Biochemist: How does an antibody grip helices where small alanines lie among long, charged side chains? That is the problem at this site on a zinc finger DksA/TraR C4-type domain-containing protein from Comamonadaceae.

The target: MTHPAPQDSQRWQAIKAKLLQRQEELEREISAARAEIEQDAQNSPEEPGDAAQRLEAKEVRQAELARDQAEHASIGRALARIDAGEYGQCAQCGQSISEQRLLARPESTLCINCKQEAEEHAH

The starting Fv, numbered sequentially along each chain: VH: EVQLVESGGGLVQPGGSLRLSCAASGFTGSSSYYHWVRQAPGKGLEWVARINTSSGDTRYADSVKGRFTISADTSKNTAYLQMNSLRAEDTAVYYCAKDERYYGGIDDMVWGQGTLVTVSS VL: DIQMTQSPSSLSASVGDRVTITCRASQDIYSNFLDELAWYQQKPGKAPKLLIYWALILQSGVPSRFSGSGSGTDFTLTISSLQPEDFATYYCQQDYSLPWTFGQGTKVEIK

Predicted complex (target, then binder):
């Protein structure tokens, strides 16, 4: 009995290890960032006298949290695709994503052409 | 070019039945989830049912349990909603939503344009 | 079931105005390092269009004037400078558990 899916998933084991390590780092960063945001919501309004500076810092923290959450989700999807034997295939068109792109950005789910099309349609 | 097309809506009397279809095309991933969501005229959105086509697991809103059945034919890339014992309050536009990939996440859902069901005597 | 309470039910605004819409979940909807909250725009006769997911993240193709904020139970959708095409009804939704539940909607009308 042949089992071609395990051979394909073993191809990506080094990338899987990198993704798991990055996922763990992000989980710690996300938990810490969310705890900071909750802690700030409980603090007295009598804290530092520049209200504009405080609002700007909160916006920066939420933007950083959103970026970390987006990366975390992309990693989860990449790991699921490795487990399903679909890693390395563009989620939009089904064609191969280059190994050079995957080595540089292991969380990628789109080939360069589909990534470019998505960016063009955003404008 | 992912697309969902709902069909089968129409006018039906209370107590009657209708079968809705949701035809999926252009999907390239191993996605498994179909949802039905409805919107009564002038009202908000209400989730109705989900099927996981990998496992066969189905879930229903309390308002439709025992009357509606969600199913799928994966060879046709089509999900169905069998609606029995229809009531006036089932009048709504029925939308189909399907994950584009197998994650089932809300950001991965594609929506159809809906099909109108009117239950009136 | 998780109740989603949206405010206001409607508002009137002019082009260029900053608009805020709030949504409150009846319980914490944080799971797997994400707040499971989405925002949709819906125009008459059309399907809902996803704007924001996981409370903070802008969907691809959505203009940057839309933003989400909040965590846990309290969430806000902001339109920084309202455009003519933004007059629509907006819904929040939790994807924490089934049944999915939606806010009752906020209709944004031209003043």
């Amino acid at each position: 009995m042949t089992h071609p899916a395990p051979q394909d998933s073993q191809r990506w084991q080094a990338i899987k290890a990198k993704l798991l390590q990055r996922q763990e780092e992000l989980e710690r960063e996300i938990s810490a960032a969310r705890a900071e945001i909750e802690q700030d919501a409980q603090n007295s309004p009598e804290e530092p006298g520049d209200a504009a500076q405080r609002l700007e810092a909160k916006e920066v923290r939420q933007a950083e949290l959103a970026r970390d959450q987006a990366e975390h989700a992309s990693i989860g999807r990449a790991l699921a695709r490795i487990d399903a034997g679909e890693y390395g295939q563009c989620a939009q068109c089904g064609q191969s994503i280059s190994e050079q792109r995957l080595l540089a950005r292991p969380e990628s789910t789109l080939c360069i052409n589909c990534k470019q099309e998505a960016e063009e349609h955003a404008h | 070019e992912v697309q969902l097309v709902e069909s089968g809506g129409g006018l039906v009397q209370p107590g009657g039945s209708l079968r809705l279809s949701c035809a999926a095309s252009g999907f390239t991933g191993s996605s498994s989830y179909y949802h039905w969501v409805r919107q009564a005229p002038g009202k908000g959105l209400e989730w109705v049912a989900r099927i996981n086509t990998s496992s066969g697991d189905t879930r229903y809103a309390d308002s439709v349990k025992g009357r509606f059945t969600i199913s799928a034919d994966t060879s046709k890339n089509t999900a169905y909603l069998q609606m029995n014992s229809l009531r006036a309050e089932d009048t709504a536009v029925y939308y189909c939503a399907k994950d584009e990939r197998y994650y089932g996440g809300i950001d991965d859902m594609v929506w159809g344009q809906g099909t109108l069901v009117t239950v009136s005597s | 079931d998780i109740q989603m309470t949206q405010s206001p039910s409607s508002l009137s605004a002019s082009v260029g105005d900053r608009v805020t819409i709030t949504c409150r979940a009846s319980q914490d909807i944080y799971s797997n390092f994400l707040d499971e909250l989405a925002w949709y725009q819906q125009k008459p006769g059309k399907a809902p269009k996803l704007l924001i997911y996981w409370a903070l993240i802008l969907q691809s193709g959505v203009p940057s004037r839309f933003s989400g904020s909040g965590s846990g139970t309290d969430f806000t959708l902001t339109i920084s400078s309202l455009q003519p095409e933004d007059f629509a009804t907006y819904y929040c939704q939790q994807d924490y558990s089934l049944p999915w539940t939606f806010g009752q909607g906020t209709k944004v009308e031209i003043k």

Structural biologist: It has to reconcile greasy contact with charge pairing. All structures and binding outcomes here are model predictions, not experimental findings.

Biochemist: VL Phe33 in CDR-L1 rests against target Glu27, Ile30 and His72, and its backbone hydrogen-bonds to Gln69. If we introduce F33L, should we expect improvement?

Structural biologist: No, expect a steep decline, with no reliable pose. Leucine is hydrophobic too, but may be too short and branched to span those residues.

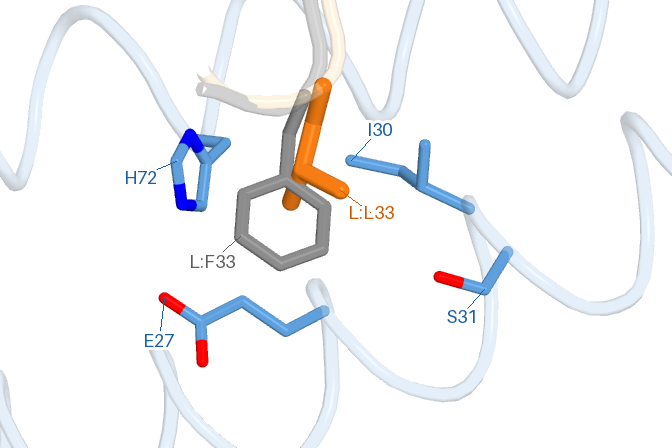
VL F33L near target Glu27, Ile30 and His72, with old side chains gray, new ones orange and target residues blue. In every panel, a dashed line is a polar contact in that particular model; some don't hold up in repeat predictions, and the text doesn't count them.

Biochemist: VH Ser30 in CDR-H1 hydrogen-bonds to target Glu86, while VL Leu56 in CDR-L2 covers target Leu65 and Ala66. Weaker or stronger with VH S30R/VL L56V?

Structural biologist: Much weaker, the model predicts, and it cannot place the binder confidently. Arginine could crowd a short hydrogen bond, or valine could fall short of its partners.

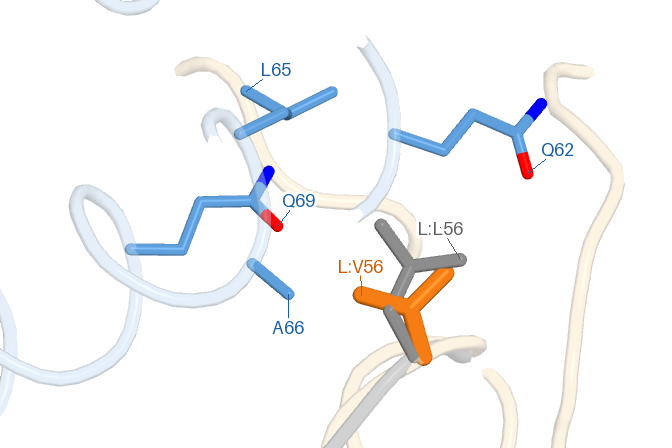
VL L56V, overlaid on the baseline pose, near target Gln62, Leu65 and Ala66.

Biochemist: VL Tyr30 in CDR-L1 lies against target Arg34. Hypothetically, would Y30S make binding worse or better?

Structural biologist: Far worse in prediction, with no convincing pose. An aromatic ring gives arginine a broad face to lean on, which serine presumably cannot replace.

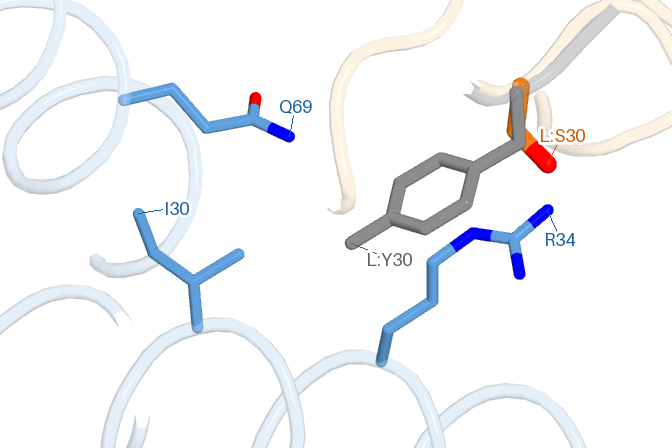
VL Y30S, overlaid on the baseline pose, near target Ile30, Arg34 and Gln69.

Biochemist: VH Tyr103 in CDR-H3 contacts target Arg77, and VL Ile57 in CDR-L2 meets target Ala66, Gln69 and Ala70. Should we expect improvement from VH Y103G/VL I57S?

Structural biologist: Yes, improvement is expected, and this becomes the baseline, our best design so far. VH Gly103 makes no lasting contact and VL Ser57 only grazes target Ala66. VH Tyr102 moves from target Arg81 to Arg77, and VH Asp107 loses its salt bridge to Arg77. Less bulk may let the loops settle, but the contacts don't explain the gain.

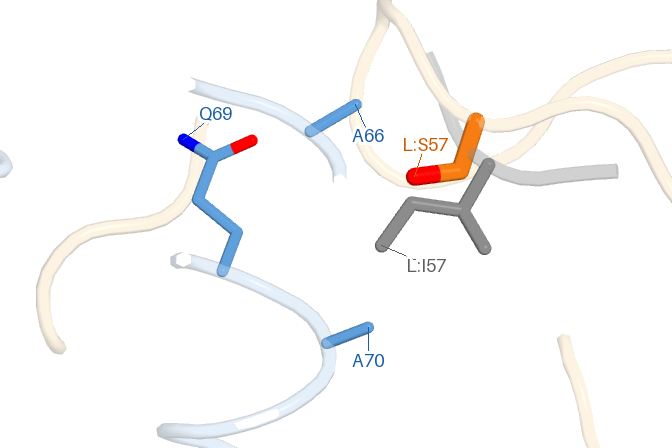
VL I57S near target Ala66, Gln69 and Ala70.

Biochemist: VL Asn32 brushes target His72, beside VL Phe33 with its Glu27, Ile30 and His72 contacts. Weaker or stronger with VL N32D/F33W?

Structural biologist: Predicted to be much weaker, without a dependable pose. Tryptophan may be too large, or aspartate unwelcome near target Glu27; the pair doesn't tell us which.

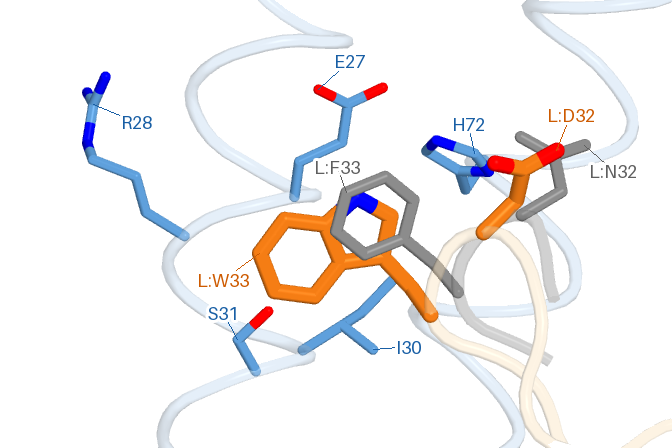
VL N32D/F33W, overlaid on the baseline pose, near target Glu27, Ile30 and His72.

Biochemist: VH Tyr102 in CDR-H3 now touches target Arg77 and Ala91. Would Y102E make binding worse or better?

Structural biologist: Neither, by the prediction, so the baseline stays. The glutamate lands near the like charge of target Glu86. Nearby target arginines might offset that, and the ring seems dispensable in this design.

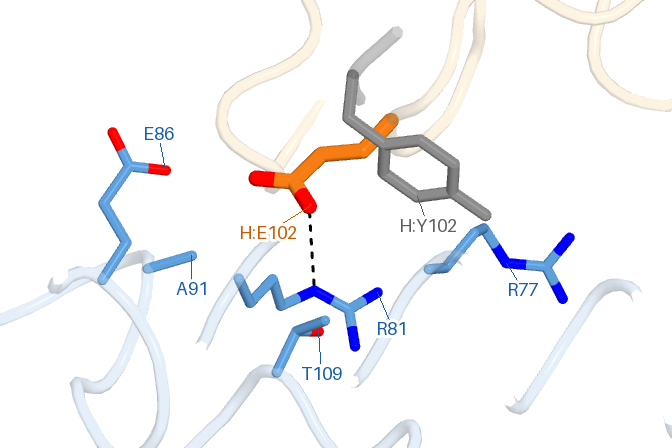
VH Y102E near target Arg77, Arg81, Glu86 and Ala91.

Biochemist: Take that same tyrosine, VH Asp107, which skims target Arg77, and VL Phe33 on target Glu27, Ile30 and His72. Should we expect improvement from VH Y102F/VH D107G/VL F33D?

Structural biologist: No, expect a large decline and no settled pose. I suspect the aspartate, which replaces a ring with negative charge beside target Glu27, but three simultaneous swaps leave the cause open.

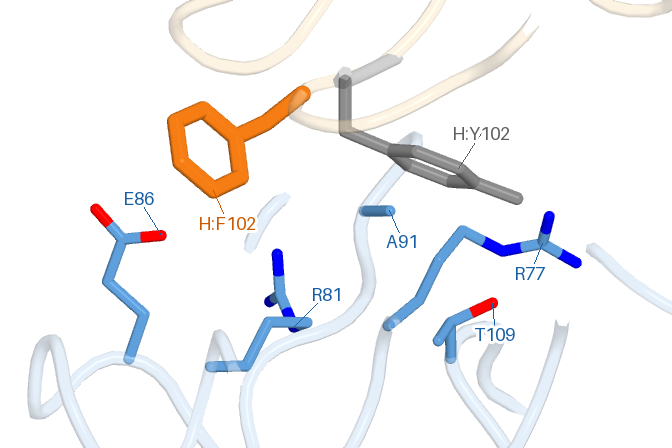
VH Y102F, overlaid on the baseline pose, near target Arg77, Arg81, Glu86 and Ala91.

Biochemist: In CDR-H3, VH Glu100 has no stable contact and VH Asp107 hardly reaches target Arg77. VL Leu56 touches target Leu65. Weaker or stronger with VH E100D/VH D107E/VL L56I?

Structural biologist: Stronger in prediction, and all three carry forward. VH Asp100 still makes no contact, but the longer VH Glu107 forms a salt bridge with target Arg77, and VL Ile56 covers target Gln62, Leu65 and Ala66. VH Tyr102 gains target Ala80, Arg81 and a hydrogen bond to Glu86, while VL Ser71 leaves target Arg34. Better reach and fit plausibly help, though no swap can take sole credit.

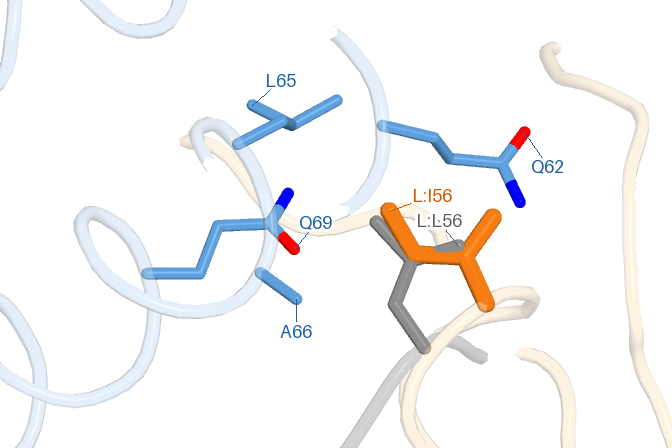
VL L56I near target Gln62, Leu65 and Ala66.

Biochemist: VL Trp54 in CDR-L2 lies across target Gln69, Ala70 and Ala73. Would W54F make binding worse or better?

Structural biologist: Far worse, the model suggests, and the pose becomes uncertain. Alanines leave a shallow patch on a helix, and covering this one probably takes the larger double ring.

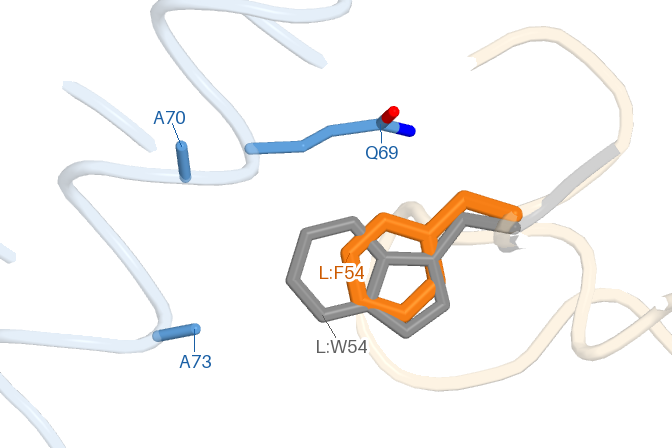
VL W54F, overlaid on the baseline pose, near target Gln69, Ala70 and Ala73.

Biochemist: VL Glu36 in CDR-L1 has no consistent contact with the target. If we introduce E36R, should we expect improvement?

Structural biologist: Yes, improvement is expected, giving a new baseline. The arginine makes no consistent contact either, so direct interactions offer no explanation. It might act through loop shape or longer-range electrostatics.

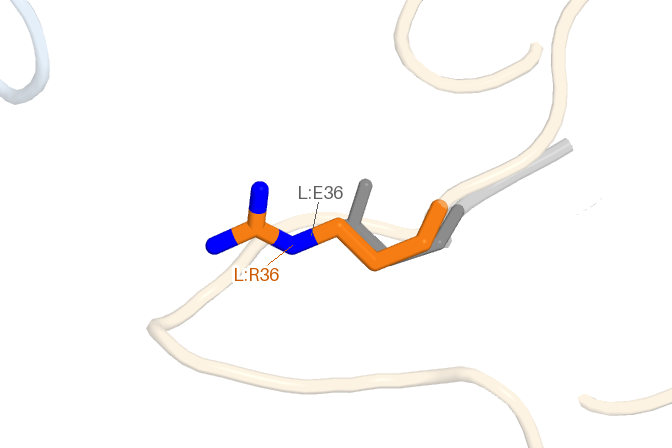
VL E36R, with no target residue close enough to draw.

Biochemist: Back to VL Tyr30, still against target Arg34. Weaker or stronger with Y30D?

Structural biologist: Weaker, the model predicts, although the aspartate forms a salt bridge with that arginine. Since serine also fares poorly, the ring's broad surface seems worth more here than an exposed charge pair.

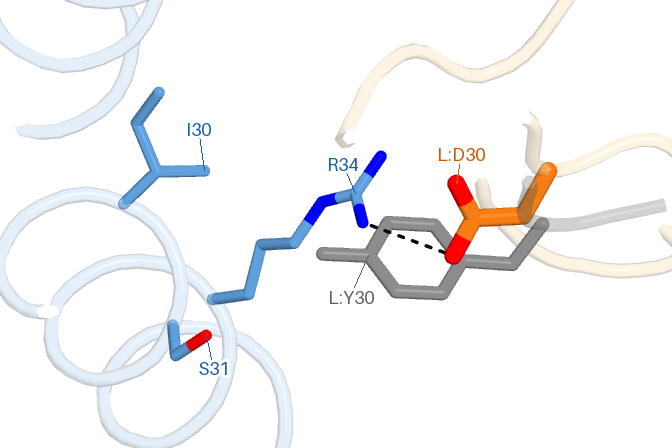
VL Y30D near target Ile30, Ser31 and Arg34.

Biochemist: VH Asp100 lacks a firm contact, and VH Gly103 just grazes target Arg77. Would VH D100E/G103D make binding worse or better?

Structural biologist: Neither, as modelled, so we keep the baseline. VH Glu100 finds no partner, VH Asp103 only brushes target Arg77 and Ala80, and VH Arg101 comes near the like charge of Arg77. The added acid apparently gains too little contact to matter.

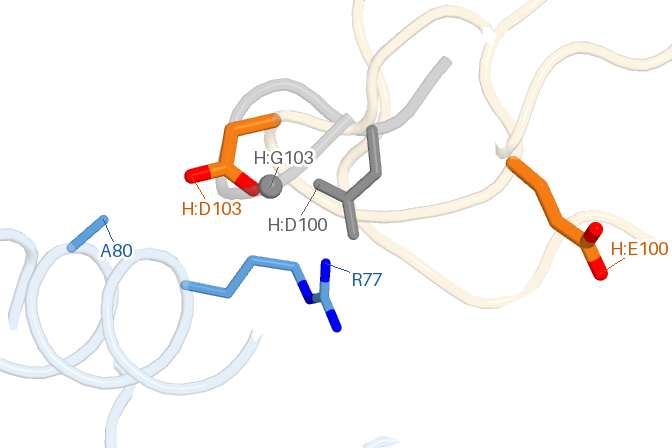
VH D100E/G103D near target Arg77 and Ala80.

Biochemist: Again at VH Gly103, on the fringe of target Arg77, should we expect improvement from G103R?

Structural biologist: No, expect no meaningful change. The arginine keeps no regular contact, so this position probably tolerates either charge because it engages the target so little.

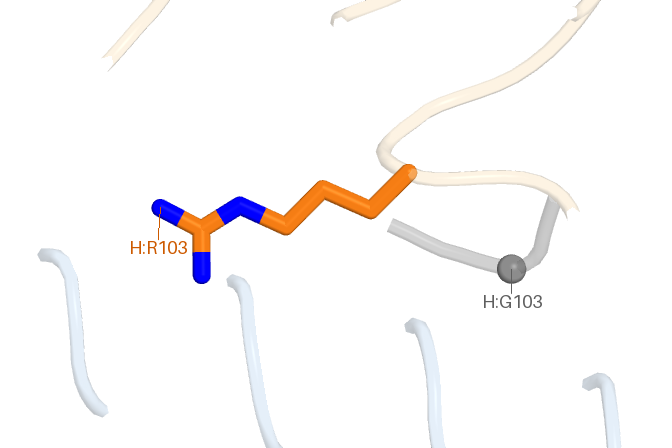
VH G103R, with the baseline binder overlaid on the new pose and no target residue close enough to draw.

Biochemist: VL Asp35 in CDR-L1 forms a salt bridge with target Arg34, and VL Ser57 lightly touches target Ala66 and Gln69. Weaker or stronger with VL D35R/S57N?

Structural biologist: Much weaker in prediction, with no trustworthy pose. Turning attraction to target Arg34 into repulsion is the likely cause, though the asparagine may contribute.

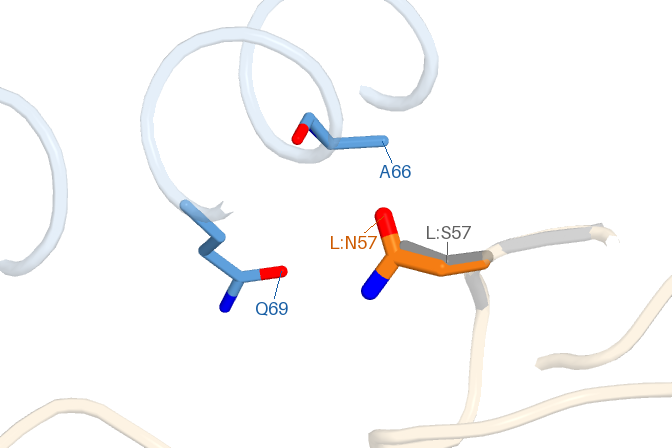
VL S57N, overlaid on the baseline pose, near target Ala66 and Gln69.

Biochemist: VL Phe33 still meets target Glu27, Ile30 and His72, with its backbone bonded to Gln69. Would F33M make binding worse or better?

Structural biologist: Neither, the prediction says, so phenylalanine stays. Methionine preserves all those contacts. Its long, flexible chain may fit where branched leucine does not, although leucine is judged against an earlier baseline.

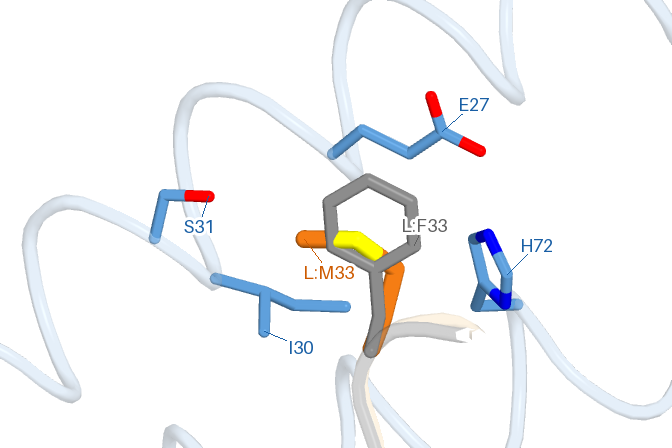
VL F33M near target Glu27, Ile30 and His72.

Biochemist: Which design comes out best overall?

Structural biologist: The one carrying VH E100D/Y103G/D107E and VL E36R/L56I/I57S. It is predicted to bind far better than the start, with moderate confidence in the interface.

Its sequence: VH: EVQLVESGGGLVQPGGSLRLSCAASGFTGSSSYYHWVRQAPGKGLEWVARINTSSGDTRYADSVKGRFTISADTSKNTAYLQMNSLRAEDTAVYYCAKDDRYGGGIEDMVWGQGTLVTVSS VL: DIQMTQSPSSLSASVGDRVTITCRASQDIYSNFLDRLAWYQQKPGKAPKLLIYWAISLQSGVPSRFSGSGSGTDFTLTISSLQPEDFATYYCQQDYSLPWTFGQGTKVEIK

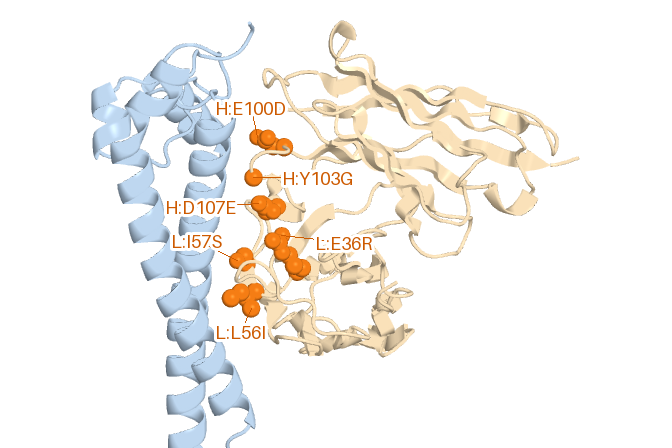
The final complex, with the target pale blue, the binder pale orange and side chains that differ from the start as orange spheres.

Biochemist: So what does this target want from a binder?

Structural biologist: The predictions favor broad hydrophobic contact from VL: phenylalanine or methionine at 33 against target Ile30 and His72, tryptophan at 54 over target Ala70 and Ala73, and tyrosine at 30 on target Arg34. They disfavor leucine at VL 33, phenylalanine at VL 54, and serine or aspartate at VL 30.

With less certainty, because the swaps come in groups, they favor acids that reach the target's arginines, VL Asp35 for Arg34 and VH Glu107 for Arg77, along with VL Ile56 over target Leu65 and small residues at VL 57. Avoid a positive charge at VL 35. VH Ser30 and Tyr102 hydrogen-bond to target Glu86, though that tyrosine appears replaceable in an earlier design. VH 103 accepts glycine or either charge, and VL 36 prefers arginine to glutamate for reasons the contacts don't reveal.